Interviewer: What is the target?

Designer: The sulfur carrier subunit of bacterial molybdopterin synthase. The site is mostly helical, with an exposed tryptophan among charged and polar residues.

Interviewer: The target sequence is: MGPAPTITIHVPGPLRTYCAGAAQLSISAHTVRAALEDLEWSQSALYRNVCDETGTLRRHLNVFVNADNVRDLDGIDTTLTPGDVLTILPAVSGG

The starting antibody Fv is: VH: QVQLVQSGAEVKKPGASVKVSCKASGYTFTDKGMHWVRQAPGQGLEWMGYIRPTSGTAKYNEKFRGKATMTSDTSASTAYMELSSLRSDDTAVYYCARDGGGLGYFLYWGQGTTVTVSS VL: DIVMTQSPSTLSASVGDRVTITCKASQDLLLLLAWYQQKPGKAPKLLISDAKKLQSGVPSRFSGSGSGTEFTLTISSLQPDDFATYFCQQNFQGPITFGQGTKLEIK

The two are predicted to dock like this:
Amino acid sequence: MGPAPTITIHVPGPLRTYCAGAAQLSISAHTVRAALEDLEWSQSALYRNVCDETGTLRRHLNVFVNADNVRDLDGIDTTLTPGDVLTILPAVSGG
Amino acid sequence: QVQLVQSGAEVKKPGASVKVSCKASGYTFTDKGMHWVRQAPGQGLEWMGYIRPTSGTAKYNEKFRGKATMTSDTSASTAYMELSSLRSDDTAVYYCARDGGGLGYFLYWGQGTTVTVSS
Amino acid sequence: DIVMTQSPSTLSASVGDRVTITCKASQDLLLLLAWYQQKPGKAPKLLISDAKKLQSGVPSRFSGSGSGTEFTLTISSLQPDDFATYFCQQNFQGPITFGQGTKLEIK
């Protein structure tokens, strides 16, 4: 497996307070799971609002890889490629 | 009961390298990342980085990138931190530490490994 | 990097005193701050997480307060066992950073 691809995480407005107001984060990870695991230490406040204590995405959130909801793919084991965009959206408010 | 046991003290000459071990017990080693924290004599605590045993992925404080290399051996439930090109200002106590439940606070610490670098 | 500044650097007090140590952050941490106690030759011991949550086994004379950029560790009635150095630590954003420490000396 080659080096981890650099991807962008788009943070929805209601969650930006948990990453010091940032709308986007840049991270290198091979899968959605690895990206979230990096957030656990790099953006701990955001991570706690995206995942529960088991590392499972909270049910009120959707995560997209580009245009595809990961729930329609391989979930958090969905593979990432360079330039992919992870978008975190509230299920009820973001669409 | 979670326990982190580190390798013994090391005395090294400038230019050498050292590999500190941290053997974990009392939990499933691959469930949590292992962090390394250094403390120079009479100084405060500095976070050096972590290793995630599941993937072997390490993340470093930029200050220590190129100085420290963090690895793990899941079959031995052991994390390692290697320091290269040692200098006298690398003299410090090096701790391994694990969080207490994914909250990013270190409830569990190794006993510390003193590395002394002198010519 | 988030800079954590503790005050005072050294504090001398008598058994029974109420002591207060302050930690200031260079940016808003919400509640993501911890306090540690460290005795000579020993690893740090976690006292308080999430600014105010007392860890199991830590005496109730220890308490934490504050949010945002200013946090306080209080020892309500100082005991001989409390002679140590105290550190604050943020985990709001990587890299994880610690305050420079406050040495508590008991008269």

How should we read the results?

Designer: Structures and outcomes alike are computed predictions about the interface, not measurements. Numbering is sequential along each chain. Antibody residues are marked heavy or light; the rest are the target's.

Interviewer: Is heavy Tyr50→Phe + heavy Arg52→His + light Phe92→Trp bad news for binding? Heavy Tyr50 rests against Trp41, heavy Arg52 forms salt bridges with Glu37 and Glu40, and light Phe92 covers Tyr18, Cys19, Ala20 and Ala45.

Designer: Yes, the prediction is very bad news. No reliable bound arrangement emerges, so the parent sequence stays. Losing the arginine's charge may contribute.

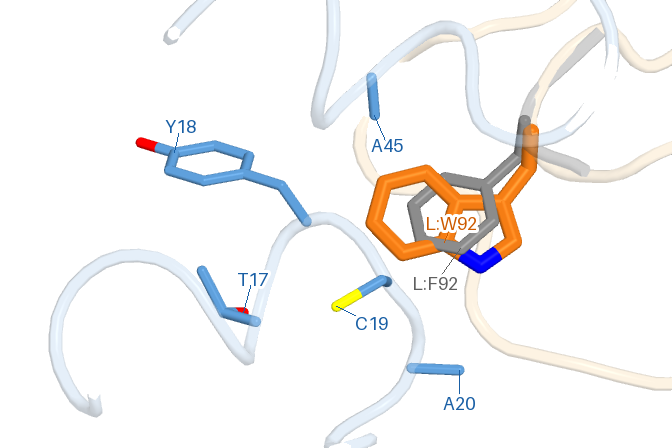
Light Phe92→Trp overlaid on the parent pose, with the old side chain gray, the new one orange, and target residues including Tyr18 and Ala45 blue. Dashes in these pictures mark polar contacts in a single prediction; some don't hold up in repeat predictions, and the text doesn't count them.

Interviewer: Should heavy Tyr50→Ser + heavy Phe106→Lys + light Phe92→Tyr be avoided? This changes the same two aromatic contacts, plus a phenylalanine with no lasting target contact.

Designer: Yes, predicted binding drops. Light Tyr92 adds hydrogen bonds to the Thr17 and Ala20 backbone, but heavy Ser50 hardly reaches Trp41, and light Asp50 loses its Arg48 salt bridge. The losses probably outweigh the gains.

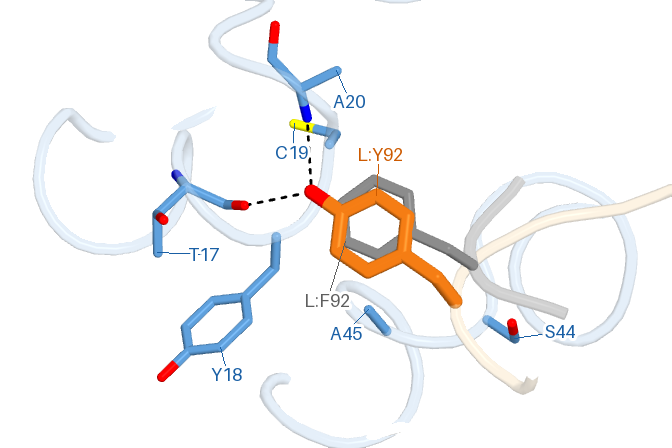
Light Phe92→Tyr beside Thr17, Tyr18, Ala20 and Ala45.

Interviewer: With heavy Gly102→Pro + light Leu32→Met, would binding suffer? The glycine grazes Glu40, and the leucine lies against Ala45 and Arg48.

Designer: No, modelled binding improves, and this becomes the parent sequence. Light Met32 also reaches Ser44, and heavy Leu103 now meets Tyr47. Heavy Pro102 makes no stable contact but may stiffen CDR-H3. Either substitution could be responsible.

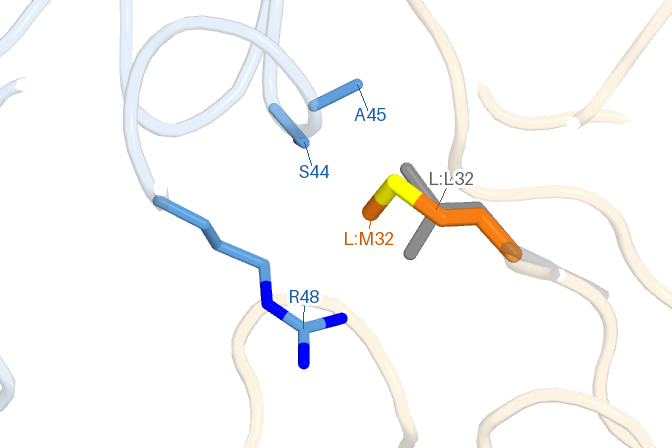
Light Leu32→Met beside Ser44, Ala45 and Arg48.

Interviewer: Tighter or looser after heavy Leu103→Gly + light Asn91→Asp + light Gln93→Ser? The leucine contacts Glu40 and Tyr47, while the asparagine hydrogen-bonds to Ser44 and the glutamine to Gln43.

Designer: Much looser, as predicted for this variant. Light Asp91 gains an Arg48 salt bridge, but heavy Gly103 and light Ser93 only skim the target. Shortening both side chains probably costs too much contact.

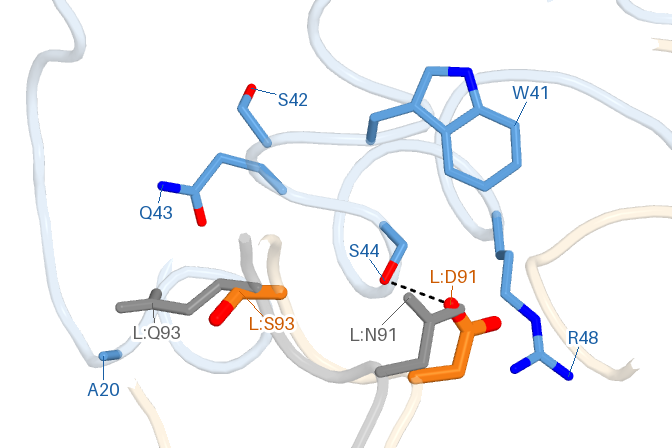
Light Gln93→Ser + light Asn91→Asp near Gln43, Ser44 and Arg48.

Interviewer: Consider heavy Tyr50→Trp + light Asn91→Glu, at positions touching Trp41 and Ser44 respectively. Does it raise, lower or preserve binding?

Designer: It lowers predicted binding. Heavy Trp50 still meets Trp41, light Glu91 trades the Ser44 hydrogen bond for an Arg48 salt bridge, and heavy Leu103 leaves Tyr47. The new charge pair apparently fails to compensate.

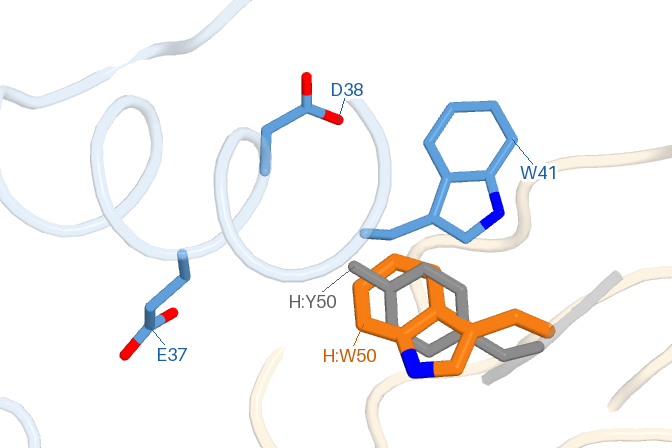
Heavy Tyr50→Trp near Glu37, Asp38 and Trp41.

Interviewer: Is heavy Gly101→Arg + heavy Gly104→Asn + light Leu31→Lys bad news? The first glycine brushes Glu53; the other two positions have no consistent contact.

Designer: No, it's good news for computed binding, and all three carry forward. Heavy Asn104 hydrogen-bonds to Ser44 and the Glu40 backbone, while heavy Pro102 settles against Arg48. The arginine and lysine add no contacts, so the asparagine is a plausible but unproven cause.

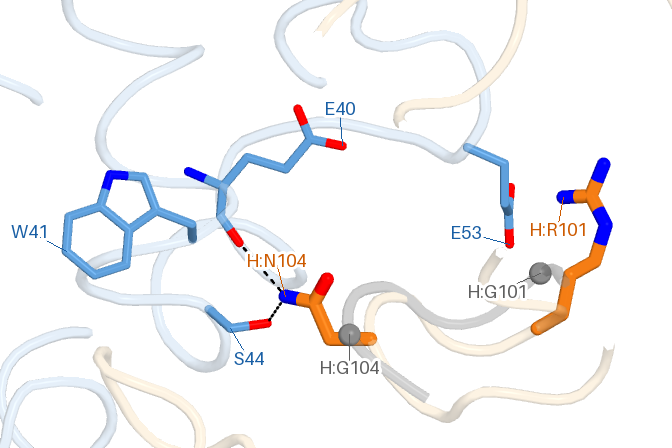
Heavy Gly104→Asn + heavy Gly101→Arg near Glu40, Ser44 and Glu53.

Interviewer: Should heavy Arg101→Glu + heavy Tyr105→Phe + light Gln93→Thr be avoided? The first two lightly touch Glu53 and Arg48 respectively, and the glutamine bonds to Gln43.

Designer: Yes, expected binding falls. Light Thr93 bonds to the Ser42 backbone instead, heavy Phe105 still grazes Arg48, and heavy Glu101 has no steady partner. Losing Gln43 may hurt, as may negative charge near Glu53.

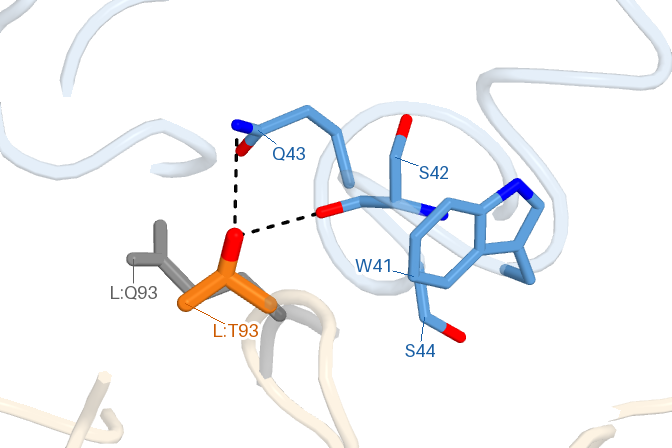
Light Gln93→Thr beside Ser42 and Gln43.

Interviewer: Would binding suffer with heavy Arg101→Asn + heavy Leu103→Tyr + light Phe92→Val? The arginine brushes Glu53, the leucine meets Glu40 and Tyr47, and the phenylalanine covers the Tyr18 patch.

Designer: Yes, predicted binding suffers badly. Light Val92 keeps its backbone hydrogen bonds but loses the ring's packing, a likely cause. Heavy Tyr103 lies against Tyr47 and Arg48, and light Gln93 loses its bond to Gln43.

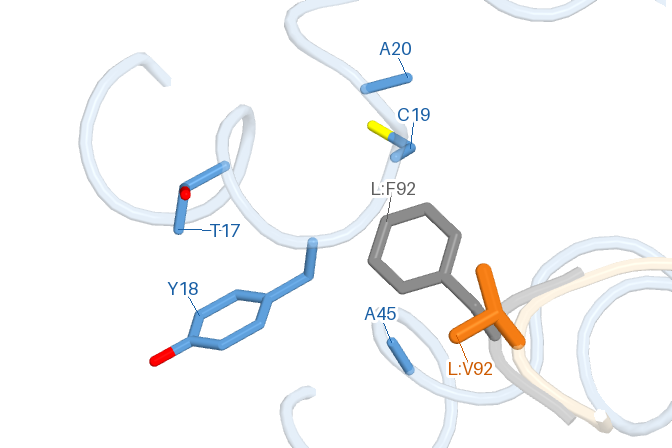
Light Phe92→Val beside Tyr18, Cys19, Ala20 and Ala45.

Interviewer: Tighter or looser after light Gln93→Asn + light Gly94→Tyr? The glutamine holds Gln43, and the glycine makes backbone hydrogen bonds with Trp41 and Ser42.

Designer: Far looser in the prediction, with no dependable placement on the target. Such a close backbone approach may leave no room for a tyrosine.

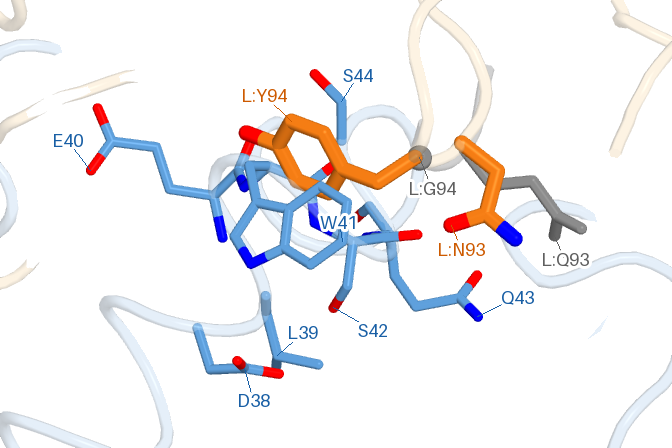
Light Gly94→Tyr + light Gln93→Asn overlaid on the parent pose near Trp41, Ser42 and Gln43.

Interviewer: Consider heavy Pro102→Arg + heavy Leu103→His. The proline leans on Arg48, the leucine on Glu40 and Tyr47. Does binding rise, fall or hold?

Designer: Modelled binding falls. Heavy His103 keeps both contacts and hydrogen-bonds to Glu40, but heavy Arg102 puts positive charge beside Arg48, suggesting repulsion.

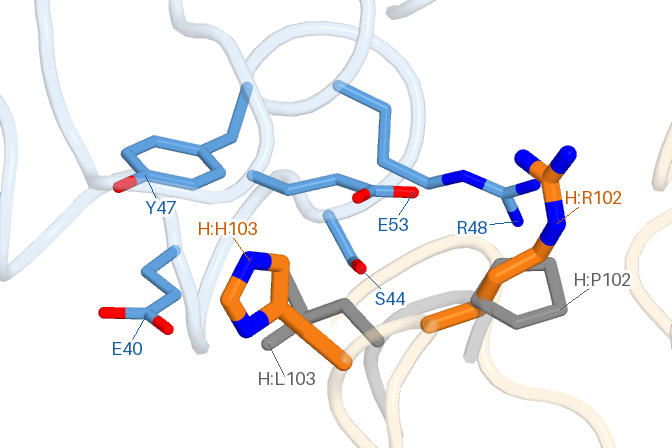
Heavy Leu103→His + heavy Pro102→Arg near Glu40, Tyr47 and Arg48.

Interviewer: Is heavy Lys59→His + light Asn91→Glu + light Gln93→Leu bad news? The lysine pairs with Asp38 and touches Trp41, the asparagine now skims Ser44 and Ala45, and the glutamine holds Gln43.

Designer: Yes, predicted binding is far worse. The antibody shifts: light Glu91 pairs with Arg58 and Arg59, light Leu93 meets Leu15 and Asn49, and heavy Arg52 loses Glu37. Removing two polar anchors may let it slide.

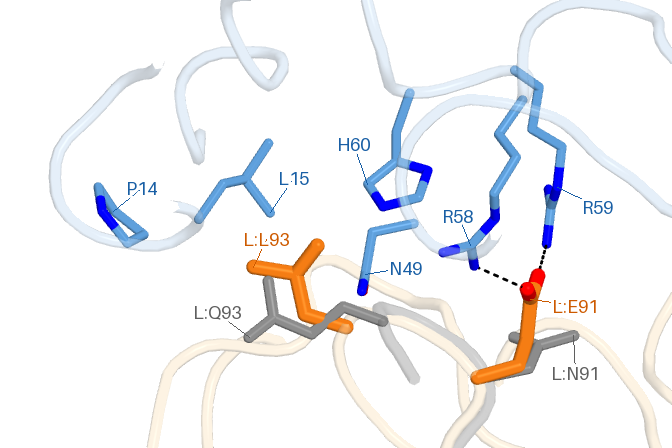
Light Gln93→Leu + light Asn91→Glu near Leu15, Asn49, Arg58 and Arg59, with the parent overlaid on the variant's pose.

Interviewer: Should heavy Asn104→Gly + heavy Tyr105→His + light Gly94→Leu be avoided? The asparagine bonds to Glu40 and Ser44, the tyrosine grazes Arg48, and the glycine bonds to Trp41 and Ser42.

Designer: Yes, computed binding drops sharply, leaving no convincing complex. Crowding at light 94 is again plausible, as is losing the asparagine's hydrogen bonds.

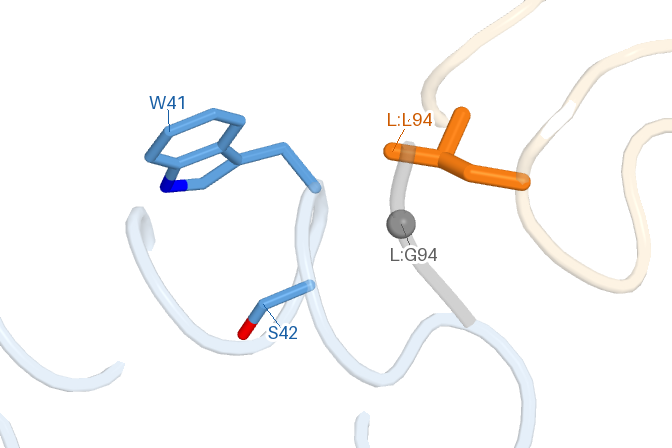
Light Gly94→Leu with Trp41 and Ser42.

Interviewer: Would binding suffer with heavy Arg101→Trp + light Leu30→Gln + light Asp50→Arg? The arginine brushes Glu53, the leucine touches Tyr18, and the aspartate pairs with Arg48.

Designer: Yes, severely, according to the prediction. The contacts are too uncertain to read, but reversing the charge facing Arg48 would probably turn attraction into repulsion.

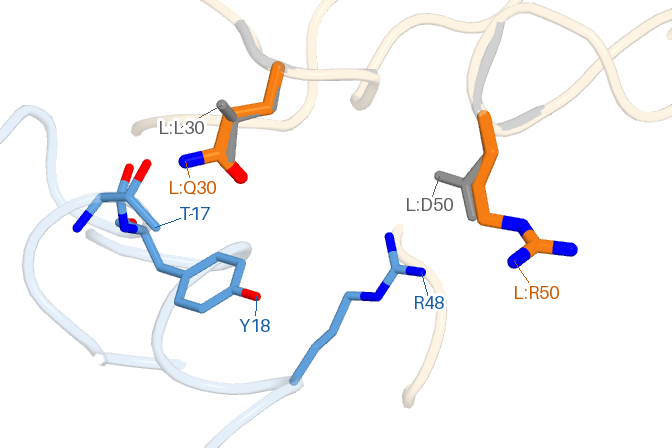
Light Leu30→Gln + light Asp50→Arg overlaid on the parent pose near Tyr18 and Arg48.

Interviewer: Tighter or looser after heavy Gly100→Ile + light Asn91→Asp + light Ile96→Pro? The asparagine skims Ser44 and Ala45; the others have no regular contact.

Designer: Tighter, as modelled, and this becomes the parent sequence. Light Asp91 hydrogen-bonds to Ser44 and pairs with Arg48. Heavy Arg101 now bonds to Glu40 and Tyr47, which heavy Leu103 releases, while heavy Asn104 loses Ser44. The new isoleucine and proline may act indirectly by reshaping their loops. The same aspartate appears in an earlier, much poorer variant, so context seems to matter.

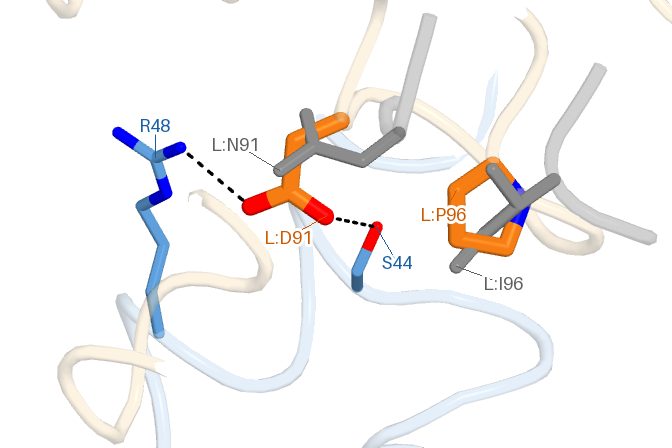
Light Asn91→Asp + light Ile96→Pro with Ser44 and Arg48.

Interviewer: Consider heavy Arg101→Glu + light Gly94→Leu + light Pro95→Leu. The arginine engages Glu40, Tyr47 and Glu53, the glycine bonds to Trp41 and Ser42, and the proline rests on Trp41. Is binding raised, lowered or preserved?

Designer: Predicted binding is greatly lowered, with no trustworthy pose. An acid facing Glu40 and added bulk beside Trp41 could both contribute.

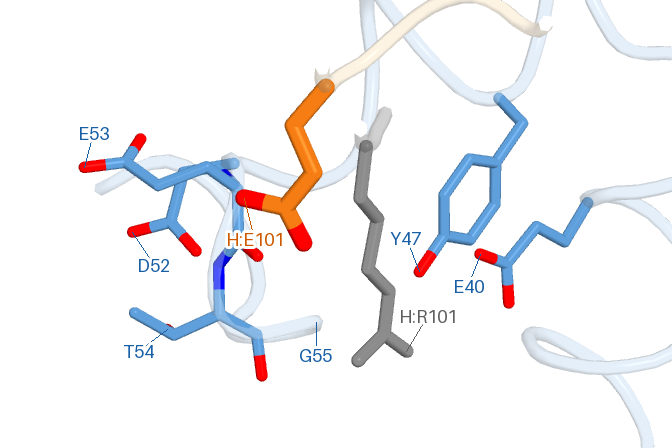
Heavy Arg101→Glu overlaid on the parent pose near Glu40, Tyr47 and Glu53.

Interviewer: Which design is best overall?

Designer: The one combining heavy Gly100→Ile + Gly101→Arg + Gly102→Pro + Gly104→Asn with light Leu31→Lys + Leu32→Met + Asn91→Asp + Ile96→Pro. Its predicted binding is far better than the starting design's, and its interface is confidently modelled.

Its sequence is: VH: QVQLVQSGAEVKKPGASVKVSCKASGYTFTDKGMHWVRQAPGQGLEWMGYIRPTSGTAKYNEKFRGKATMTSDTSASTAYMELSSLRSDDTAVYYCARDIRPLNYFLYWGQGTTVTVSS VL: DIVMTQSPSTLSASVGDRVTITCKASQDLLKMLAWYQQKPGKAPKLLISDAKKLQSGVPSRFSGSGSGTEFTLTISSLQPDDFATYFCQQDFQGPPTFGQGTKLEIK

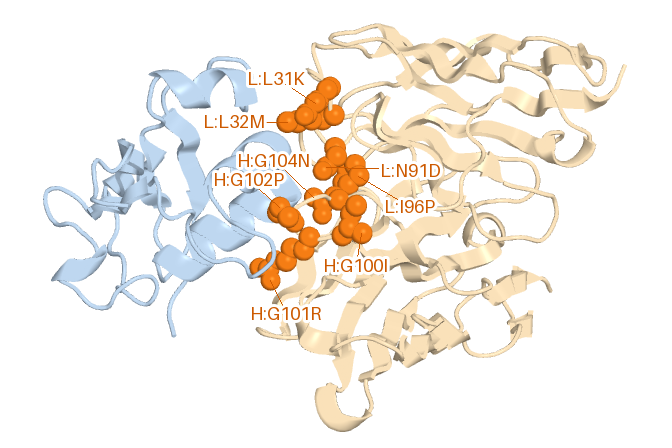
The whole final complex, with the target pale blue, the antibody pale orange and substituted side chains as orange spheres.

Interviewer: What does this target want from a binder?

Designer: Every variant combines substitutions, so individual roles are inferred. In CDR-L3, the predictions favor aspartate at light 91 for Ser44 and Arg48, phenylalanine at light 92 for Tyr18 and Ala45, glutamine at light 93 for Gln43, and glycine at light 94 for backbone pairing.

They also favor complementary charges: heavy Arg52 and heavy Arg101 facing Glu40, heavy Lys59 facing Asp38, and light Asp50 facing Arg48. Heavy Tyr50 and light Pro95 supply packing around Trp41, heavy Pro102 and light Met32 do so around Arg48, and heavy Asn104 bonds to the Glu40 backbone.

They argue against bulk at light 94, smaller side chains at light 92 and 93, an acid at heavy 101, and positive charge beside Arg48.